Client: My target is a Sel1 repeat family protein from Shewanella, with this sequence: MLTLGRESFTKNPKLVVELAIKFIKYRDISEYYYLLAIGYFDLENETLFRKYLNVAAEMGNEEAISFKKGIDETERKISSK

The starting design is a minibinder of 68 residues: MSRRTRARRIARFLVRLMRRSPRRERREYAPLITEDVEPLHKIIAGPDEPISEEEIRRIVEEVLEEED

Here is the predicted structure of the unmutated complex.
């Protein structure tokens, strides 16, 4: 499966989102939802990024779980101080 | 360039989280944000695209100035 860190994904996040949506129709796996989330992250769409990051994490995607943990911890640090 | 782009997006995302703080004391939270950018960047970009703490600090400072 495609590596999310590839320069082509960073360069054209609209294409990443379009492809992820098409792939999900063929096979509903967590890696595609994580790809979709990162595509929306690169587009700076926080709402859809959080939505699909959560979906991927709930499906057990390890990268999504780790990224979500990192965000939640930062939010906790900022709110507590 | 593309490495900086992802790190900059992470930094901007974390800076916008400060909007939930009752006090907007950005300089108190800048080191915390800097500390958190590297682990998130590693997750997205993978271990073979490292970015130095010094470059991250510079990016965070740039993003904070943009939000002014």
């Amino acid at each position: 499966m495609l590596t999310l860190g590839r320069e082509s994904f960073t360069k054209n996040p609209k294409l990443v989102v379009e492809l992820a949506i098409k792939f999900i129709k063929y096979r509903d796996i967590s890696e595609y939802y994580y790809l979709l989330a990162i595509g929306y992250f690169d587009l700076e769409n926080e709402t859809l990024f959080r939505k699909y990051l959560n979906v991927a994490a709930e499906m057990g995607n390890e990268e999504a779980i780790s990224f979500k943990k990192g965000i939640d911890e930062t939010e906790r640090k900022i709110s507590s101080k | 360039m593309s490495r900086r782009t992802r790190a900059r997006r992470i930094a901007r995302f974390l800076v916008r989280l400060m909007r939930r703080s009752p006090r907007r004391e950005r300089r108190e939270y800048a080191p915390l944000i800097t500390e958190d950018v590297e682990p998130l960047h590693k997750i997205i970009a993978g271990p073979d695209e490292p970015i130095s703490e010094e470059e991250i600090r510079r990016i965070v400072e740039e993003v904070l100035e943009e939000e002014d």

How does it sit on the target?

Consultant: All the structures and outcomes we discuss are computed, not measured. Two binder helices form the interface. On the first, Ile10 and Phe13 meet target Phe41, Leu14 and Leu17 lie against target Thr74 and Glu75, and Arg6, Arg9 and Arg12 form salt bridges with target Asp42 or Glu44. On the second, Leu40, Ile43 and Ile44 gather around target Phe67.

Client: What happens on changing binder Asp36 to Gln?

Consultant: The variant ranks higher and becomes the reference, the best design so far, on which further substitutions are made. In the second helix, Asp36 has a hydrogen bond to target Thr74 and a salt bridge to target Lys77. Gln loses both but still rests on Thr74, while binder Leu32 gains contact with Lys77. That new packing may outweigh the lost polar interactions.

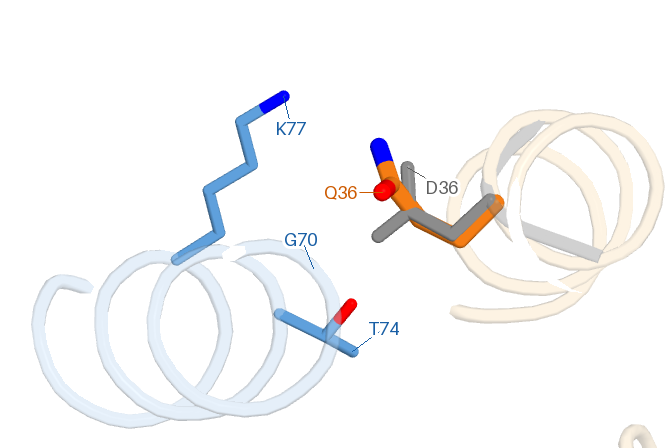
Binder Asp36 to Gln, with the old side chain gray, the new one orange, and target Gly70, Thr74 and Lys77 blue. Only one of the repeated predictions is pictured each time, with dashes for its possible hydrogen bonds; the description keeps to bonds found in a majority of the models.

Client: And binder Leu14 to Gln?

Consultant: It ranks far lower. Leu14, in the first helix, lies against target Thr74, and with Gln the binder cannot be placed reliably. A polar amide probably pays a price for leaving water that leucine avoids.

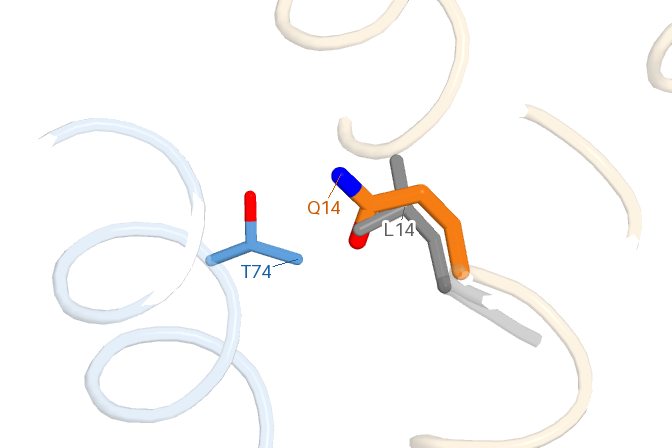
Binder Leu14 to Gln, beside target Thr74.

Client: What about binder Ile10 to Gln?

Consultant: This also ranks far lower than the reference. Ile10 gives the first helix a hydrophobic contact with the ring of target Phe41. The variant has no dependable predicted arrangement, which suggests that the ring needs a nonpolar partner.

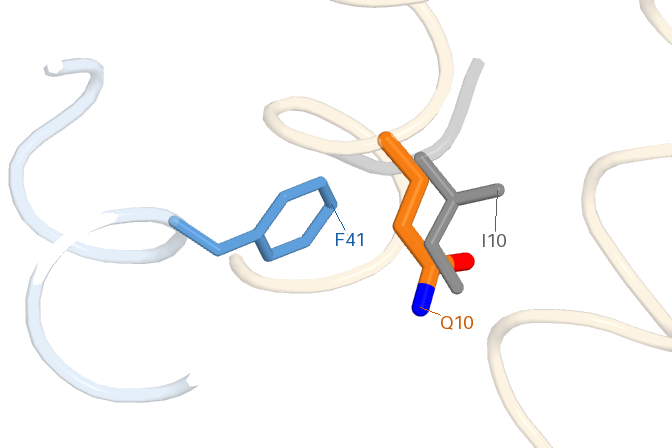
Binder Ile10 to Gln, beside target Phe41.

Client: How does binder Leu14 to Phe fare?

Consultant: Far lower is where it ranks. Leucine's contact with target Thr74 gives way to an uncertain placement of the whole binder. Since both Gln and Phe do poorly, the position seems to need leucine's shape as well as its hydrophobicity.

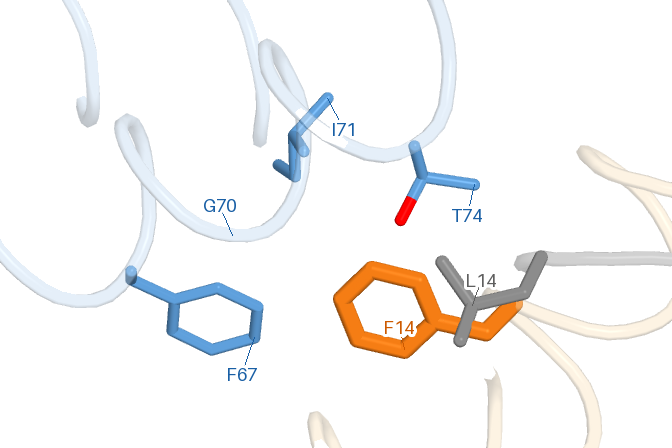
Binder Leu14 to Phe, with target Phe67, Gly70, Ile71 and Thr74.

Client: Suppose the binder takes Arg6 to Tyr, Arg23 to Lys and Gln36 to Asp together?

Consultant: The combination ranks lower, so Gln36 stays. In the reference, binder Arg6 has a salt bridge to target Asp42 and a hydrogen bond to target Thr10. In the second helix, Arg23 just grazes target Lys81 and Gln36 touches target Thr74. The variant yields no trustworthy complex. Undoing the earlier gain at position 36 may contribute, but the effects cannot be separated.

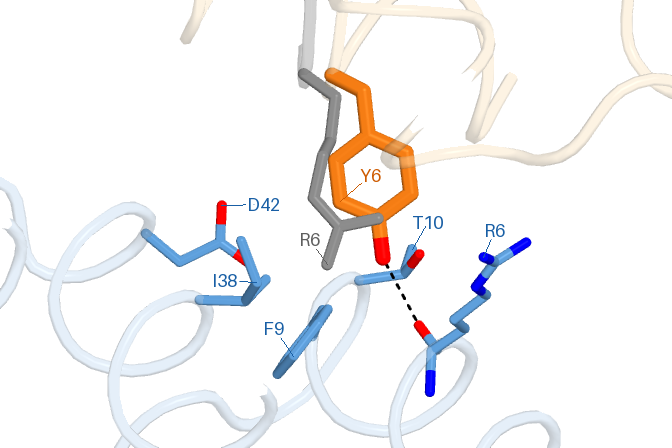
Binder Arg6 to Tyr, with target Arg6, Phe9, Thr10, Ile38 and Asp42.

Client: What does binder Leu17 to Glu do?

Consultant: It makes the design rank far lower. Leu17 rests on target Glu75 from the first helix, and with Glu the prediction settles on no clear position. Placing a negative charge beside another is a plausible cause.

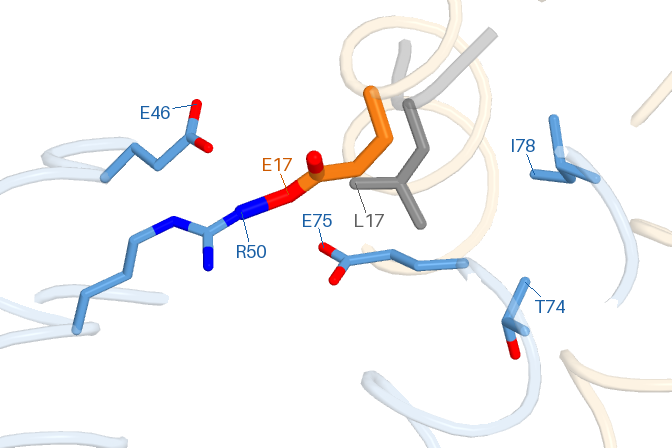
Binder Leu17 to Glu, with target Glu46, Arg50, Thr74, Glu75 and Ile78.

Client: And binder Ile43 to Phe?

Consultant: That variant ranks far lower. Ile43, in the second helix, fits against target Glu63, Ser66 and Phe67, whereas Phe leaves the docking in doubt. The ring may be too bulky for a spot that suits a compact, branched side chain.

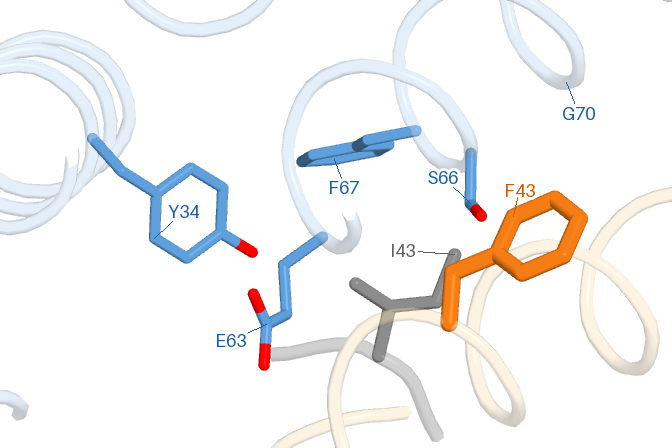
Binder Ile43 to Phe, with target Tyr34, Glu63, Ser66, Phe67 and Gly70.

Client: What about binder Tyr29 to Phe?

Consultant: This one ranks higher, and Phe29 is carried forward. Tyr29, in the second helix, leans on target Ile78. Phe keeps that contact and adds target Lys81. Removing the hydroxyl may let the ring settle against the hydrocarbon part of the lysine.

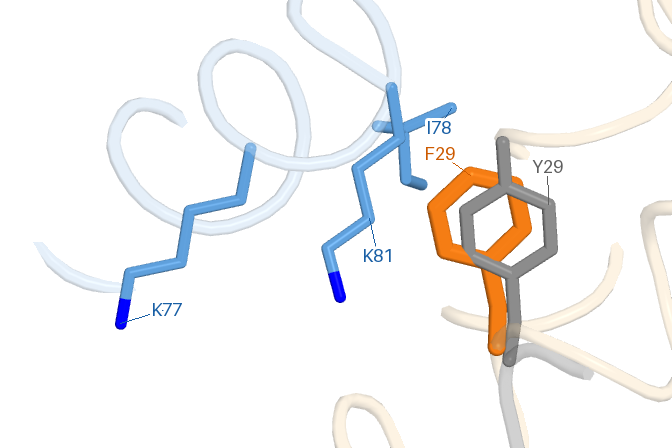
Binder Tyr29 to Phe, with target Lys77, Ile78 and Lys81.

Client: How does binder Leu14 to Pro compare?

Consultant: Against the new reference, it ranks far lower. The leucine that meets target Thr74 is gone, and no convincing complex emerges. Proline lacks the backbone amide hydrogen that a helix uses for hydrogen bonding, so it may distort the first helix too.

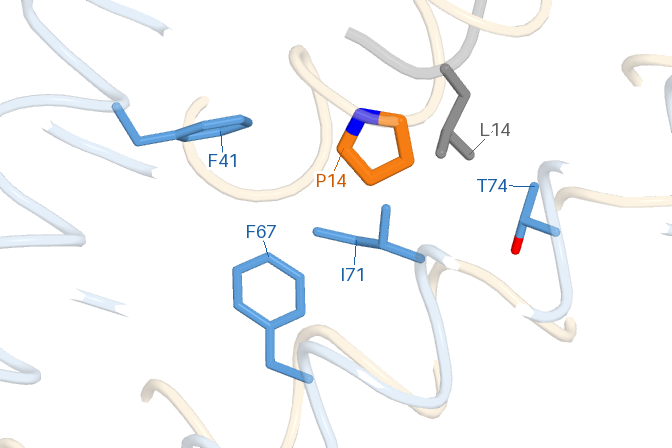
Binder Leu14 to Pro, with target Phe41, Phe67, Ile71 and Thr74.

Client: And binder Leu14 to Gln, now with Phe29 present?

Consultant: Again it ranks far lower. Without leucine against target Thr74, the binder's position is once more unresolved. The gain at position 29 apparently cannot make up for a polar residue here.

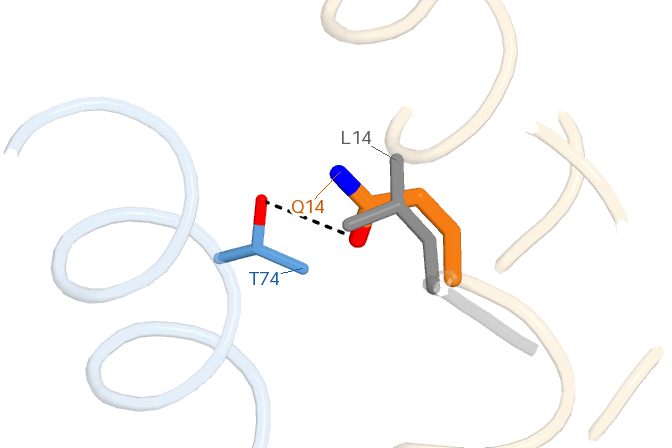
Binder Leu14 to Gln, next to target Thr74.

Client: What comes of binder Phe13 to Pro?

Consultant: The design ranks far lower. From the first helix, Phe13 reaches target Phe41, Glu46, Phe49, Arg50 and Ile71 in the reference. The proline variant has no reliable placement, and either the missing ring or a disturbed helix could be responsible.

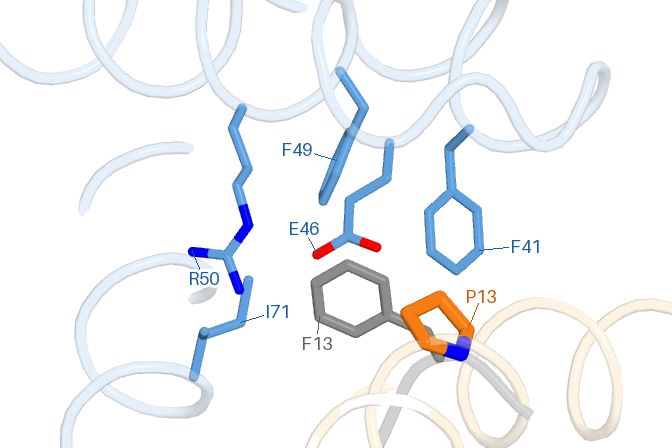
Binder Phe13 to Pro, laid onto the earlier design's pose, with target Phe41, Glu46, Phe49, Arg50 and Ile71.

Client: And binder Ile43 to Pro?

Consultant: It too ranks far lower. Isoleucine's fit against target Glu63, Ser66 and Phe67 is replaced by no credible arrangement. Proline probably covers that surface poorly and strains the helix. Together with the Phe result, this suggests a site that is particular about shape.

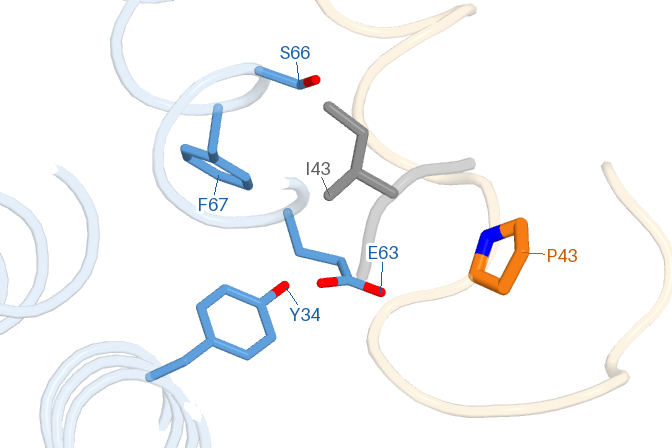
Binder Ile43 to Pro, laid onto the earlier design's pose, with target Tyr34, Glu63, Ser66 and Phe67.

Client: What about binder Pro39 to Tyr?

Consultant: The variant ranks higher and takes over as the reference. Pro39, in the second helix, has no consistent contact with the target. Tyr lies against target Ser66 and Gly70 and forms a hydrogen bond with the Ser66 backbone, although binder Gln36 loses its contact with target Thr74. Such small target residues plausibly leave room for a ring, and removing proline may also steady the helix.

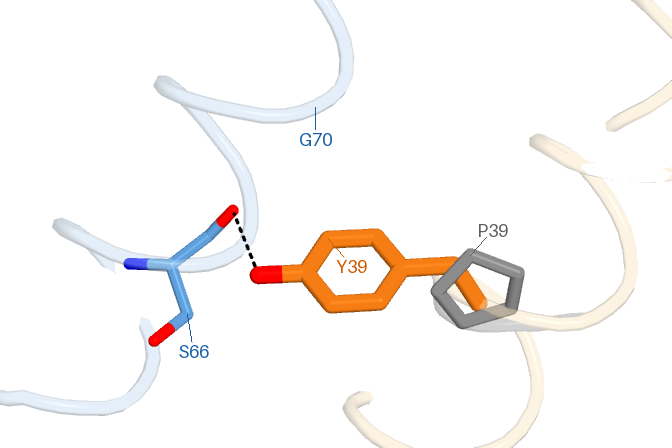
Binder Pro39 to Tyr, with target Ser66 and Gly70.

Client: How does binder Met18 to Leu do?

Consultant: It ranks higher, so Leu18 is kept. Both side chains reach target Ile78 from the first helix. Elsewhere, binder Arg9 gains a hydrogen bond to the backbone of target Asp42, and binder Leu17 loses contact with target Thr74. Like charges also approach each other: binder Arg20 nears target Arg50, and binder Glu49 nears target Glu7. These mixed changes do not clearly explain the gain.

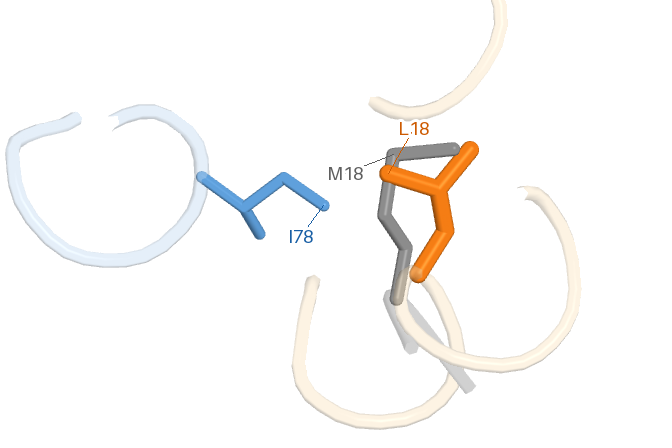
Binder Met18 to Leu, beside target Ile78.

Client: And binder Phe13 to Ser?

Consultant: With Ser, the design ranks far lower. The reference's ring sits among target Phe41, Glu46, Phe49 and Ile71, and without it the binder cannot be positioned with confidence. Serine is less disruptive to a helix than proline, so the loss of the large hydrophobic group is the likely common cause.

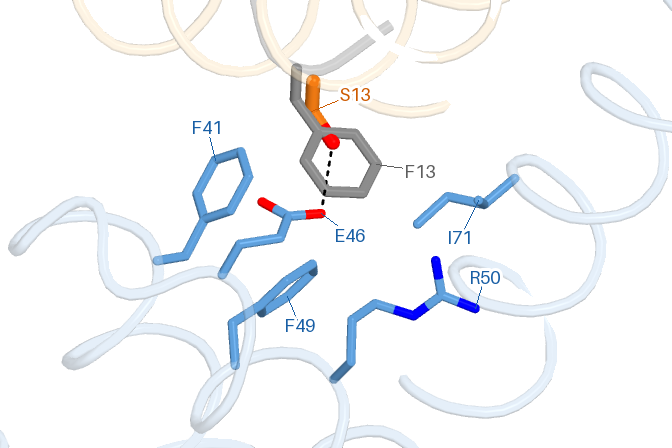
Binder Phe13 to Ser, with target Phe41, Glu46, Phe49, Arg50 and Ile71.

Client: What if the binder combines Arg6 to Thr, Ala30 to Leu and Pro50 to Thr?

Consultant: Together they rank higher, and all three enter the reference. Binder Arg6 touches target Thr10 and has a salt bridge to target Asp42, while Thr6 instead forms a hydrogen bond with the target's own Arg6. That target arginine also gains contact with binder Ile44 and comes near the like charge of binder Arg9. Binder Glu49 is no longer close to target Glu7. Position 30, in the second helix, and position 50, in a loop, make no lasting target contact before or after. Thr6 is the most visible change, but no substitution can be credited alone.

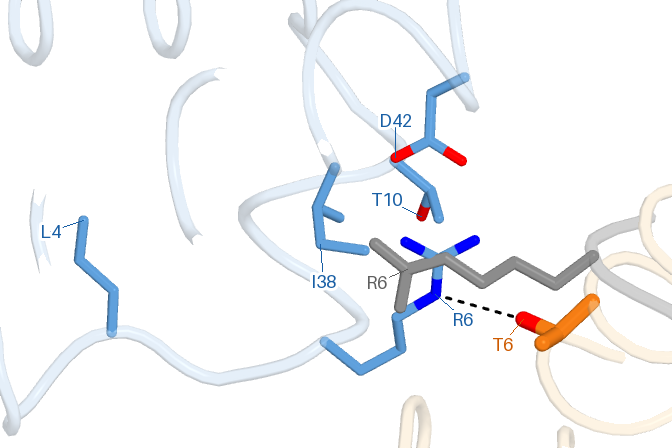
Binder Arg6 to Thr, with target Leu4, Arg6, Thr10, Ile38 and Asp42.

Client: What about binder Ile44 to Tyr?

Consultant: It ranks lower, and Ile44 stays. From the second helix, isoleucine contacts target Arg6, Ile38, Phe41 and Phe67. Tyr keeps Ile38 and Phe67, adds packing and a hydrogen bond with target Asp42, and makes a backbone hydrogen bond with target Arg6. However, it gives up the packing against Phe41 and Arg6, and binder Thr6 loses its hydrogen bond. The new polar contacts seem not to repay those losses.

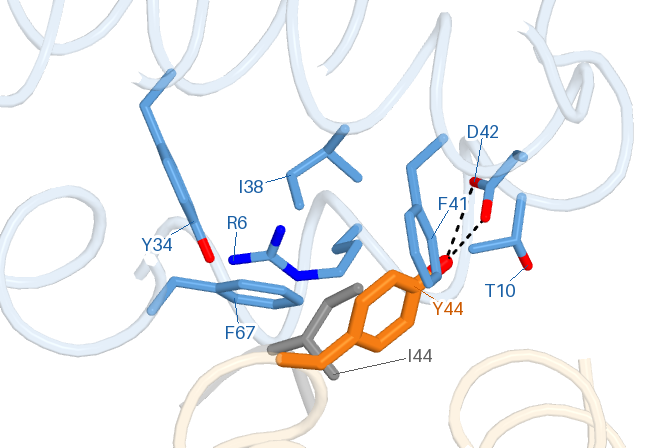
Binder Ile44 to Tyr, with target Arg6, Ile38, Phe41, Asp42 and Phe67.

Client: Which design is best overall?

Consultant: It is the one carrying Arg6 to Thr, Met18 to Leu, Tyr29 to Phe, Ala30 to Leu, Asp36 to Gln, Pro39 to Tyr and Pro50 to Thr. It ranks far higher than the start, and its interface is predicted with confidence. Its sequence is: MSRRTTARRIARFLVRLLRRSPRRERREFLPLITEQVEYLHKIIAGPDETISEEEIRRIVEEVLEEED

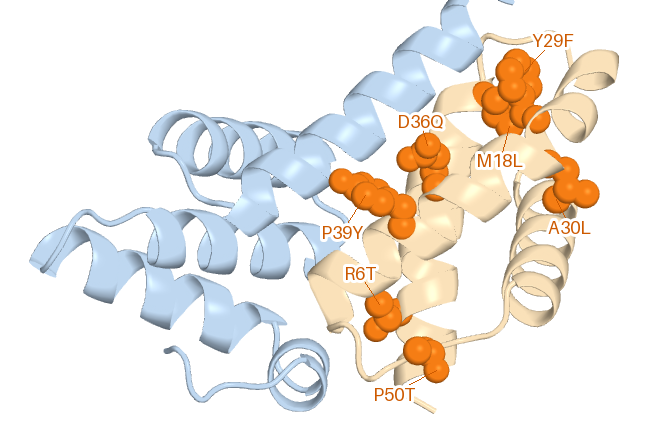
The whole final complex, with the target pale blue, the binder pale orange, and side chains that differ from the start as orange spheres.

Client: So what does this target want from a binder?

Consultant: The predictions favor a closely fitted hydrophobic core. That means a large ring at binder position 13, against target Phe41, Phe49 and Ile71, and branched aliphatic side chains at binder positions 10, 14, 17, 43 and 44, covering target Phe41, Phe67, Thr74 and Glu75.

Around that core, they favor binder Leu18 and Phe29 on target Ile78, and binder Tyr39 over target Ser66 and Gly70. Binder Arg9 and Arg12 retain salt bridges to target Asp42 and Glu44, though no variant tests them, and those at binder positions 6 and 36 appear dispensable.

They argue against polar or charged replacements in the core, proline at its helical positions, and aromatic rings at binder positions 14, 43 and 44. For predicted binding, an extra hydrogen bond seems a poor trade for well-fitted hydrophobic packing.